# A nanobody against a basic helix-turn-helix surface: mutations and their predicted effects

The target is a DNA-binding helix-turn-helix protein from Holdemania, and the binder is a nanobody. The site poses a mixed chemical problem. Its helices present positive charges (R19, R20, K24, with K86 nearby) next to oily M23 and small C12, polar Q16 and T48, and acidic E30 and E47. Loop residues N26, T28, G49 and T50 border it. A binder must answer the charge without neglecting the greasy and polar patches.

All structures and binding effects here are computed by a model, not measured in a laboratory. Numbering runs sequentially along each chain, so it differs from antibody schemes.

Target sequence: MSKEKKDHVDYCLLGQRVRRARMKLNLTQEVLAEKVGVSIPTISHIETGTNKVSLELFVSIANALNVTPDELIMDSVPKLTAFYMKDIREELKDCSPAEYKILTEMLASMKAALRRYPRNNEDE

Starting nanobody: EVKLVESGGGLVQPGGSLRLSCAASGSLSSFNDVGWYRQTPGKQRDLVADISSDGETIYGDSVKGRFTISRDNTKNTVYLQMNSLKPEDTAVYYCYGWRVRDGQYWGQGTQVTVSS

A model of the two together, with the target as the first chain:
């Protein structure tokens, strides 16, 4: 390998997100380990970030926890981090398609206005 | 080295309220997550409540709507307000802290008994 890269995945943050997703479902590490076919210590080491998770196991964990893979790795993918707003997601989760369309159009309009009129416009 | 010390346990009647406190001897902010588990004899520890460093909370299904977790970083203390207590809430309540690389840190536990 002629090129060496630093870690692209922060396994500590990924592990914390796995742990929190598991706890939100009120699952023990034992139950998660059984669901994905690994030992309990394997789950524990993934959650603390002491071991790297394989791609296959990562997908299995995401499926078992009913979360998207990007929810687990967003801290290591800068474009994803910019899109995750917990409070906004909660506000939109029960919207009808019509409500969602209106809200997204209003958001786009507000964003355009903010880009047209930057802050720090002192007097004159 | 951080130690976690619970207080506020005791005997209370059904429908009553109780507030648990957990004091950290070091910096509470050194934990990614802090919270409470409880254990009844012969059973595994069950999650009661968790609060992250950014304030996100998670509650066990049996306590949602009745219990509230909070943290005060200036006092290095995490609190559990328990309202509408039921006999099924009788357990030893353990404060914990969790952080990446290290895992769980536990207090010694405090007994809560809900009985008429």
């Amino acid at each position: 390998m002629s090129k060496e890269k630093k870690d692209h995945v922060d396994y500590c943050l990924l592990g914390q997100r796995v742990r929190r997703a598991r706890m939100k479902l009120n699952l023990t590490q034992e139950v998660l380990a059984e669901k994905v076919g690994v030992s309990i210590p394997t789950i524990s080491h993934i959650e603390t970030g002491t071991n790297k998770v394989s791609l296959e196991l990562f997908v299995s964990i995401a499926n078992a926890l009913n979360v998207t893979p990007d929810e687990l790795i967003m801290d290591s993918v800068p474009k994803l981090t910019a899109f995750y707003m917990k409070d906004i997601r909660e506000e939109l989760k029960d919207c009808s398609p019509a409500e969602y369309k209106i809200l997204t159009e209003m958001l786009a309009s507000m964003k355009a206005a903010l880009r047209r009129y930057p802050r720090n416009n002192e007097d004159e | 080295e951080v130690k976690l010390v619970e207080s506020g346990g005791g005997l209370v009647q059904p429908g009553g309220s109780l507030r648990l406190s957990c004091a950290a001897s070091g910096s509470l902010s050194s934990f990614n997550d802090v919270g409470w588990y409880r254990q009844t004899p012969g059973k595994q520890r069950d999650l009661v409540a968790d609060i992250s460093s950014d304030g996100e909370t998670i509650y066990g299904d049996s306590v949602k709507g009745r219990f509230t977790i909070s943290r005060d970083n200036t006092k290095n203390t995490v609190y559990l307000q328990m309202n509408s207590l039921k006999p099924e809430d009788t357990a030893v309540y353990y404060c914990y802290g969790w952080r990446v690389r290290d895992g769980q840190y536990w207090g010694q536990g405090t007994q809560v008994t809900v009985s008429s």

In the starting model, binder D33 (CDR1) and D50 and E56 (CDR2) form salt bridges with the target's arginines. L47 (framework) and I58 (CDR2) cover M23, W98 (CDR3) lies across Q16, R19, E47 and T48, and V100 and R101 (CDR3) sit against C12. This design is the first incumbent.

## N32K, S52D and Y96H

Problem: Three binder residues have only light contacts: N32 (CDR1) with Q16, S52 (CDR2) with R20, and Y96 (CDR3) with R19 and M23. What happens when they become lysine, aspartate and histidine together?

Solution: Computed binding goes down sharply, and the incumbent stays. The model finds no placement reliable enough to read new contacts from. Lysine adds positive charge to an already basic site, which may hurt, but this round cannot divide the blame among the three.

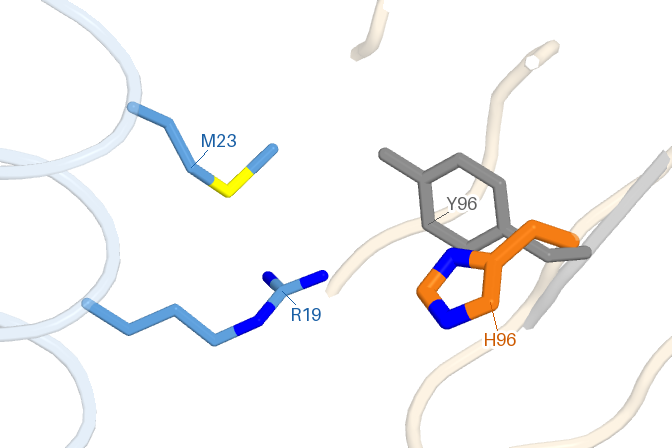
Close-up of Y96H laid onto the earlier design's pose, with the old side chain gray, the new one orange, and target residues R19 and M23 blue. Dashes in these pictures mark polar contacts in a single prediction; the text follows the consensus of the predictions, so the two can differ.

## G103T

Problem: G103, in CDR3, has no side chain and just grazes the target's T48. Does threonine make better use of the spot?

Solution: No, the variant is a poorer predicted binder, and G103 is kept. Its pose is too uncertain to supply contacts. One possible reason is that the added bulk is poorly accommodated here.

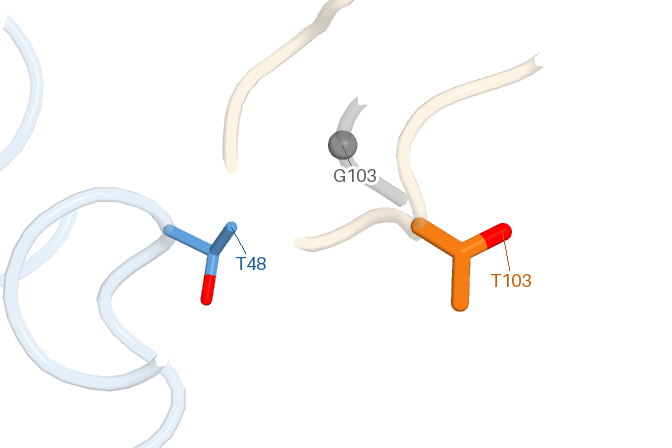
Close-up of G103T with target residue T48.

## E56D, V100T and Q104D

Problem: In CDR2, E56 bridges R20, K24 and K86, and its backbone hydrogen-bonds to R20. In CDR3, V100 rests on C12 and Q104 only brushes R19. How does the trio of aspartate, threonine and aspartate fare?

Solution: Predicted binding is far stronger, and all three mutations carry forward in a new incumbent. D56 keeps its backbone bond and its bridges to R20 and K24 but loses K86. T100 still covers C12, and D104 gains a salt bridge with R19. That added charge pairing is a plausible contributor, though the three effects are not separated.

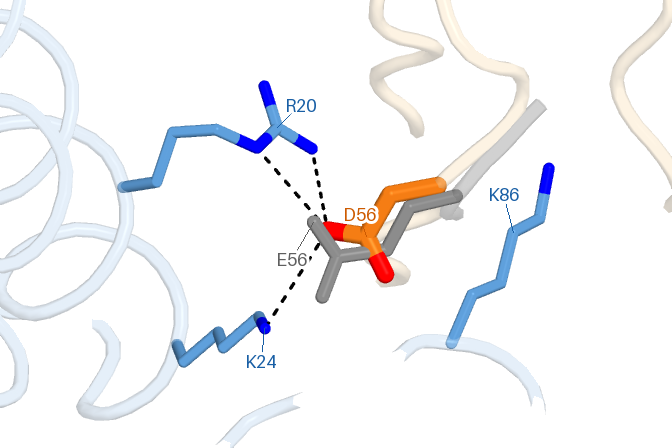
Close-up of E56D with target residues R20, K24 and K86.

## G103S

Problem: G103 still lies lightly against T48. Is serine, smaller than threonine, acceptable?

Solution: The incumbent survives, because computed binding goes down. S103 makes no lasting contact with the target. As with threonine, a side chain at this position seems to cost more than it returns.

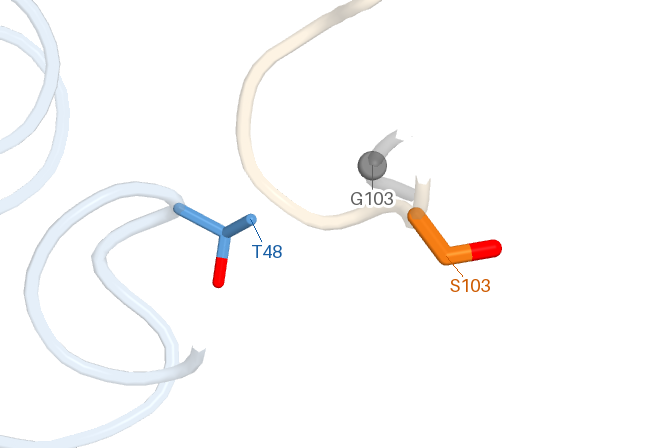
Close-up of G103S with target residue T48.

## T100Y

Problem: T100 in CDR3 sits against C12. Would tyrosine, with its large ring and hydroxyl, gain from reaching further?

Solution: It reaches further, yet it is a poorer predicted binder and is not kept. Y100 covers C12 and Q16 and hydrogen-bonds to Q16, while N32 loses its own packing against Q16. The larger residue may simply be displacing a neighbor, so extra contacts do not guarantee a gain.

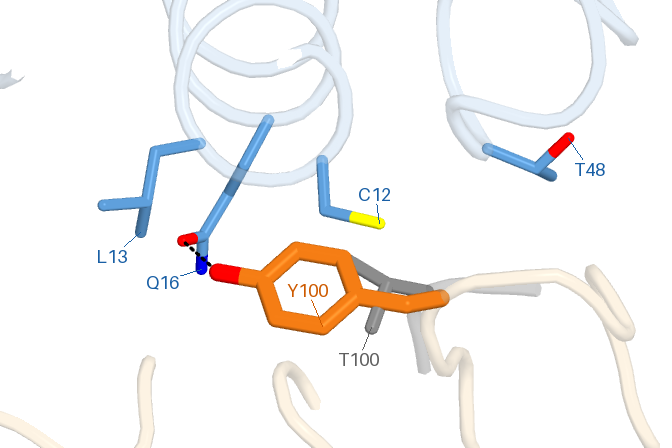
Close-up of T100Y with target residues C12, L13, Q16 and T48.

## I58T

Problem: I58, in CDR2, lies against R20, M23 and K24. Can the smaller, more polar threonine replace it?

Solution: Predicted binding is much weaker, so I58 remains. T58 touches K24 alone. The likely loss is oily surface, which suits M23 and the carbon-rich stretches of the basic side chains.

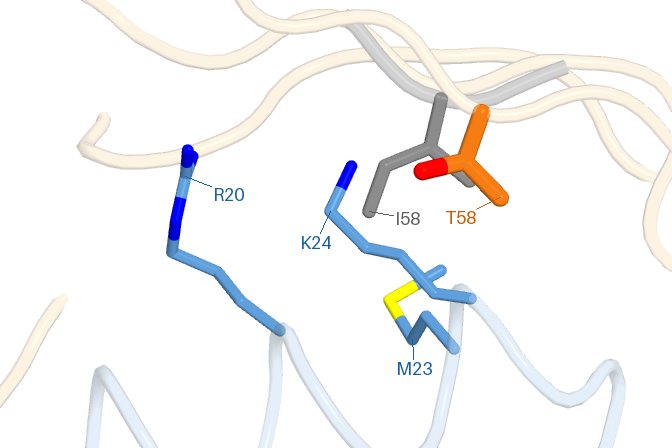
Close-up of I58T with target residues R20, M23 and K24.

## S52W

Problem: S52 in CDR2 now packs modestly on R20. What does a large aromatic residue do beside two arginines?

Solution: Computed binding goes up, and W52 joins the incumbent. It spreads over Q16, R19 and R20. Elsewhere, N32 hydrogen-bonds to Q16, D54 bridges R20, and T100 hydrogen-bonds to the backbone of T48, while D33 gives up its contacts with Q16 and R20. A broad aromatic surface against the arginines is the probable benefit.

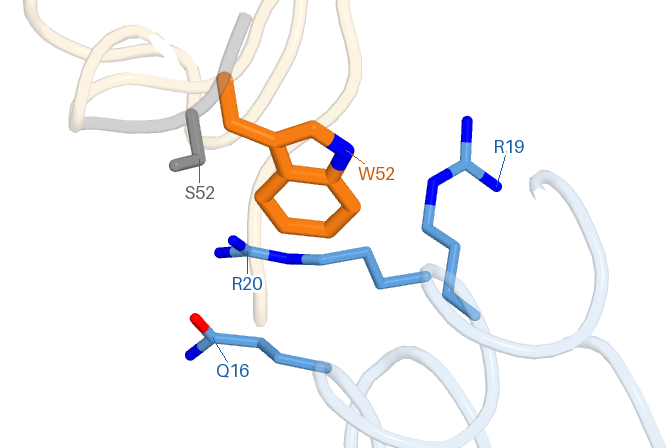
Close-up of S52W with target residues Q16, R19 and R20.

## W52T, W98F and T100V

Problem: W52 covers Q16, R19 and R20; W98 covers Q16, R19, E47 and T48; T100 bonds to the backbone of T48. Can all three give way to threonine, phenylalanine and valine?

Solution: This is a far poorer predicted binder, and none of the three is adopted. T52 reaches only R20, F98 keeps its predecessor's partners, and V100 swaps its hydrogen bond for packing on C12. I58 gains R20, but D54 loses its bridge to it. Lost aromatic surface at 52 may matter, though the round does not isolate it.

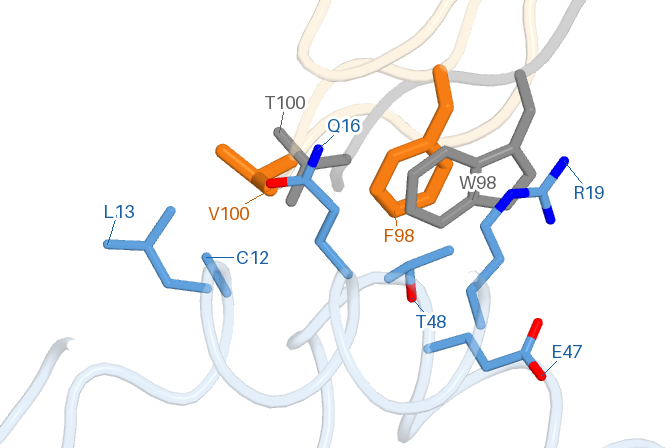
Close-up of W98F and T100V with target residues C12, L13, Q16, R19, E47 and T48.

## R101K

Problem: R101 in CDR3 packs on C12 and pairs backbone to backbone with T48. Does lysine do the same work?

Solution: Essentially yes: computed binding is level, and the incumbent keeps R101. K101 retains both contacts and adds a side-chain hydrogen bond to the backbone of G49. Arginine and lysine share a positive charge, which may explain the tolerance.

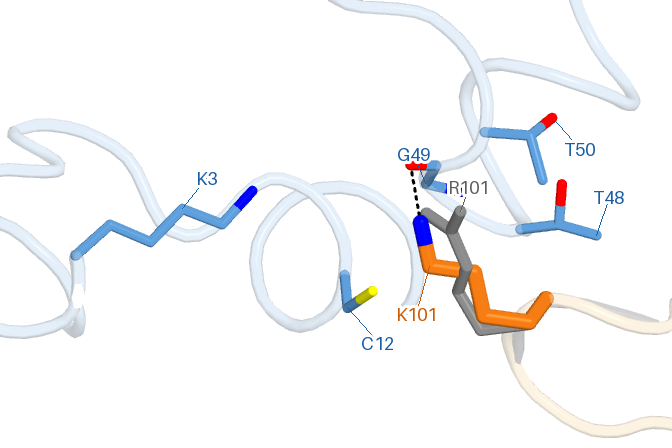
Close-up of R101K with target residues K3, C12, T48, G49 and T50.

## Y96D

Problem: Y96 in CDR3 makes only slight contact with R19 and M23. What if a short acid takes its place?

Solution: The change gives a better predicted binder, and D96 is carried forward. It forms a salt bridge with R19. Here the mutation stands alone, so the gain belongs to it, and opposite charge is the natural inference.

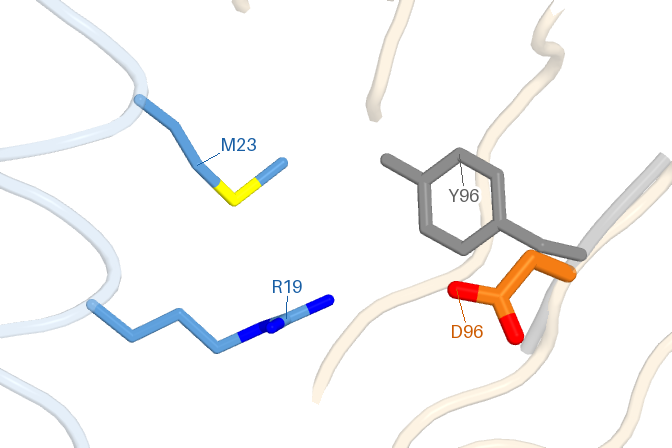
Close-up of Y96D with target residues R19 and M23.

## Y59Q

Problem: Y59, at the end of CDR2, barely meets the target's N26. Does glutamine improve this edge?

Solution: Predicted binding holds steady, so Y59 stays. The backbone of Q59 hydrogen-bonds to N26, and nearby D61 also bonds to and packs on N26. These polar contacts at the border appear to add little.

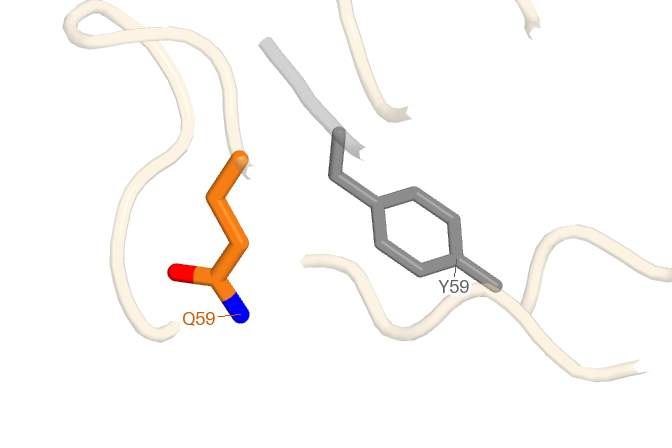
Close-up of Y59Q, where no target residue is close enough to be drawn.

## D56E, T100V and D104Q

Problem: D56 bridges R20 and K24, T100 bonds to the backbone of T48, and D104 bridges R19. What follows when they become glutamate, valine and glutamine?

Solution: Predicted binding is weaker, and the three are rejected. E56 keeps both bridges, V100 packs on C12 and T48 without the hydrogen bond, and Q104 has only a faint contact with R19. D61 gains a backbone bond to N26. Losing the charge at 104 is a reasonable suspect, but not a proven one.

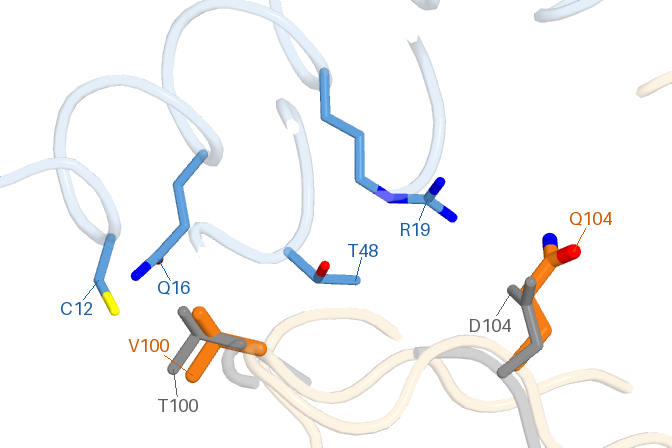
Close-up of T100V and D104Q with target residues C12, Q16, R19 and T48.

## D50N

Problem: D50 in CDR2 now packs on M23 and no longer bridges an arginine. Is its negative charge still needed?

Solution: Apparently not much, since computed binding barely moves; D50 is retained. N50 also packs on M23. W52 shifts from Q16 and R19 toward M23, and D104 loses its bridge to R19. The contacts alone do not explain why these losses cost so little.

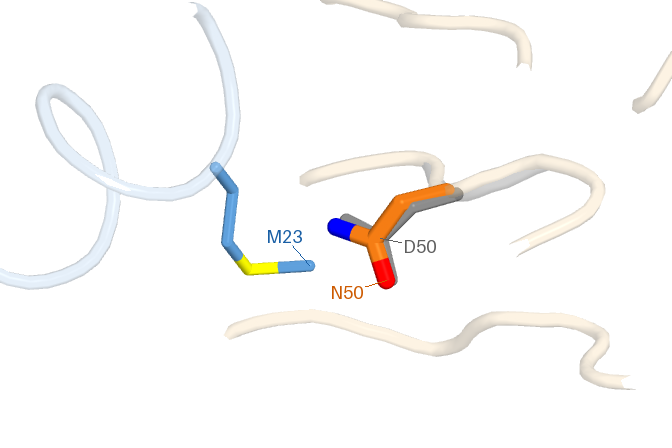
Close-up of D50N, with the old binder laid onto the new pose and target residue M23 shown.

## D50Y, W98L and T100W

Problem: D50 packs on M23, W98 spans Q16, R19, E47 and T48, and T100 bonds to the backbone of T48. Can tyrosine, leucine and tryptophan rearrange this surface profitably?

Solution: Computed binding goes down by a wide margin, and the incumbent is unchanged. Y50 still meets M23, L98 loses E47 and T48, and W100 moves onto L13 and Q16. W52 trades Q16 and R19 for M23, N32 packs on Q16, and R101 bridges D10 but drops its T48 pairing. Leucine's smaller surface may contribute, although the effects are entangled.

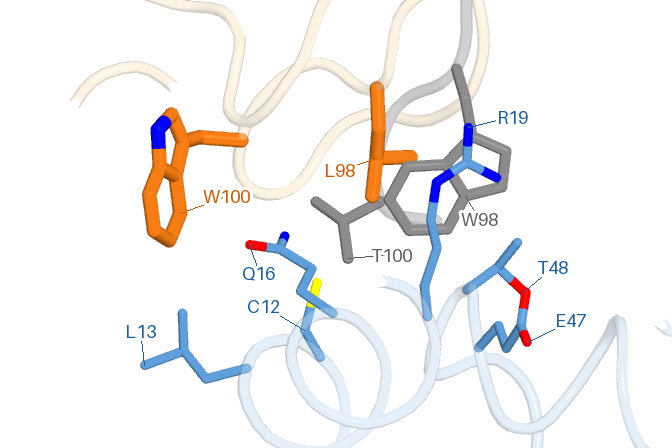
Close-up of W98L and T100W with target residues C12, L13, Q16, R19, E47 and T48.

## W98F

Problem: W98 in CDR3 covers Q16, R19, E47 and T48. Is phenylalanine, also aromatic but smaller, enough by itself?

Solution: It is a poorer predicted binder, so W98 stays. F98 no longer covers Q16. T100 turns to C12 and Q16, losing its bond to the T48 backbone. With this mutation isolated, the result suggests that tryptophan's size matters as well as its aromaticity.

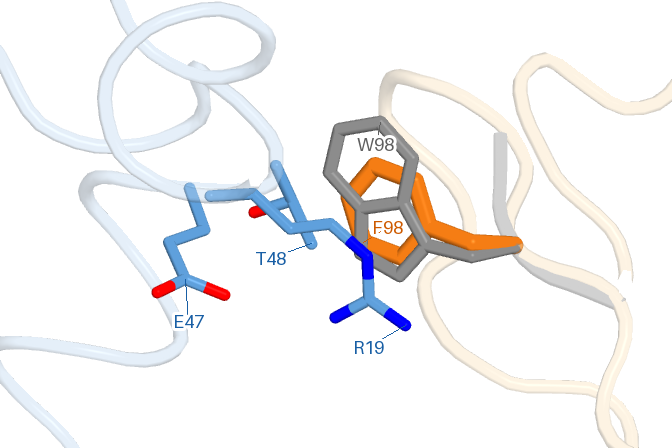
Close-up of W98F, with the old binder laid onto the new pose and target residues R19, E47 and T48 shown.

## W52T, W98F and T100I

Problem: W52 and W98 supply broad aromatic cover, and T100 bonds to the backbone of T48. How does a set of threonine, phenylalanine and isoleucine compare?

Solution: Predicted binding is far weaker, and nothing is carried forward. T52 meets only R20, F98 keeps R19 and T48, and I100 packs on C12 and Q16. D50 bridges R20 and I58 packs on it, but N32 loses Q16, D54 loses R20, and D56 loses K24. Reduced aromatic cover is a likely part of the cause.

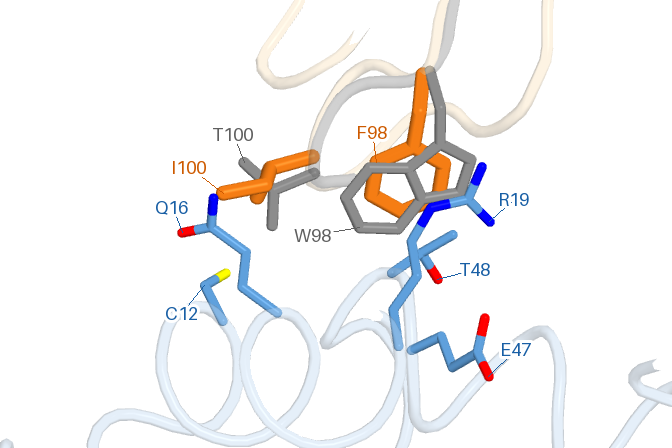
Close-up of W98F and T100I with target residues C12, Q16, R19, E47 and T48.

## W52L

Problem: W52 in CDR2 packs on Q16, R19 and R20. Is an oily side chain sufficient here, or does the large ring matter?

Solution: Predicted binding is weaker with leucine, and W52 is kept. L52 covers only R20, and D56 loses its bridge to K24. Leucine is oily but smaller and not aromatic, which fits the narrower cover.

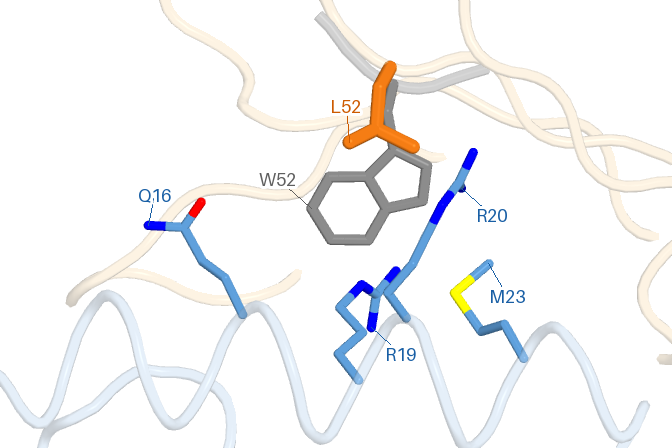
Close-up of W52L with target residues Q16, R19, R20 and M23.

## The overall best design

The last incumbent, and the best overall, carries S52W, E56D, Y96D, V100T and Q104D. It is a far better predicted binder than the start. Its modelled interface also includes D33 bridging R19 and Q44 hydrogen-bonding to E30.

Final nanobody: EVKLVESGGGLVQPGGSLRLSCAASGSLSSFNDVGWYRQTPGKQRDLVADIWSDGDTIYGDSVKGRFTISRDNTKNTVYLQMNSLKPEDTAVYYCDGWRTRDGDYWGQGTQVTVSS

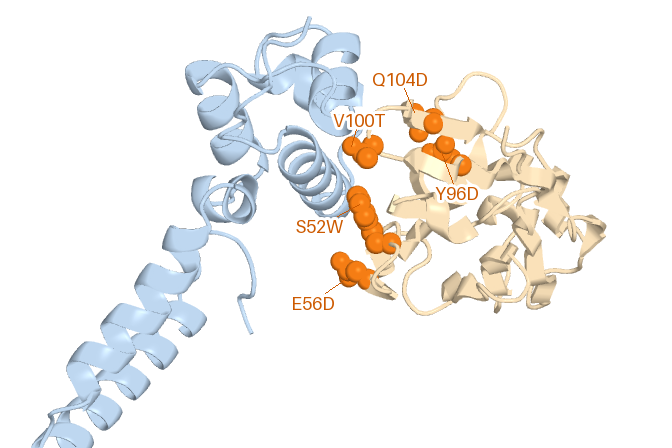
The whole final complex, with the target pale blue, the binder pale orange, and side chains that differ from the start shown as orange spheres.

## What this target wants from a binder

The predictions favor acids facing the basic patch. D96 has the clearest support, because it was tested alone. D56 and D104 arrived in a successful group, so their separate shares remain unknown. An acid is not needed everywhere: D50N changes almost nothing.

They also favor broad aromatic residues at 52 and 98. Tryptophan outperforms serine and leucine at 52, and phenylalanine at 98, in single swaps. At 58, keep an oily side chain over M23 and K24; threonine is much weaker there.

At 100, threonine is the preferred choice so far. Tyrosine alone is worse, while valine, isoleucine and tryptophan fail only in groups, so the case against them is less certain. Glycine is favored at 103, where both serine and threonine lower predicted binding. Positions 59 and 101 tolerate the single changes tried.

Avoid trimming the two tryptophans, filling the glycine position, or judging a mutation by its number of new contacts. Adding positive charge near R19 and R20 also looks unwise on chemical grounds, though N32K was tried only alongside other changes.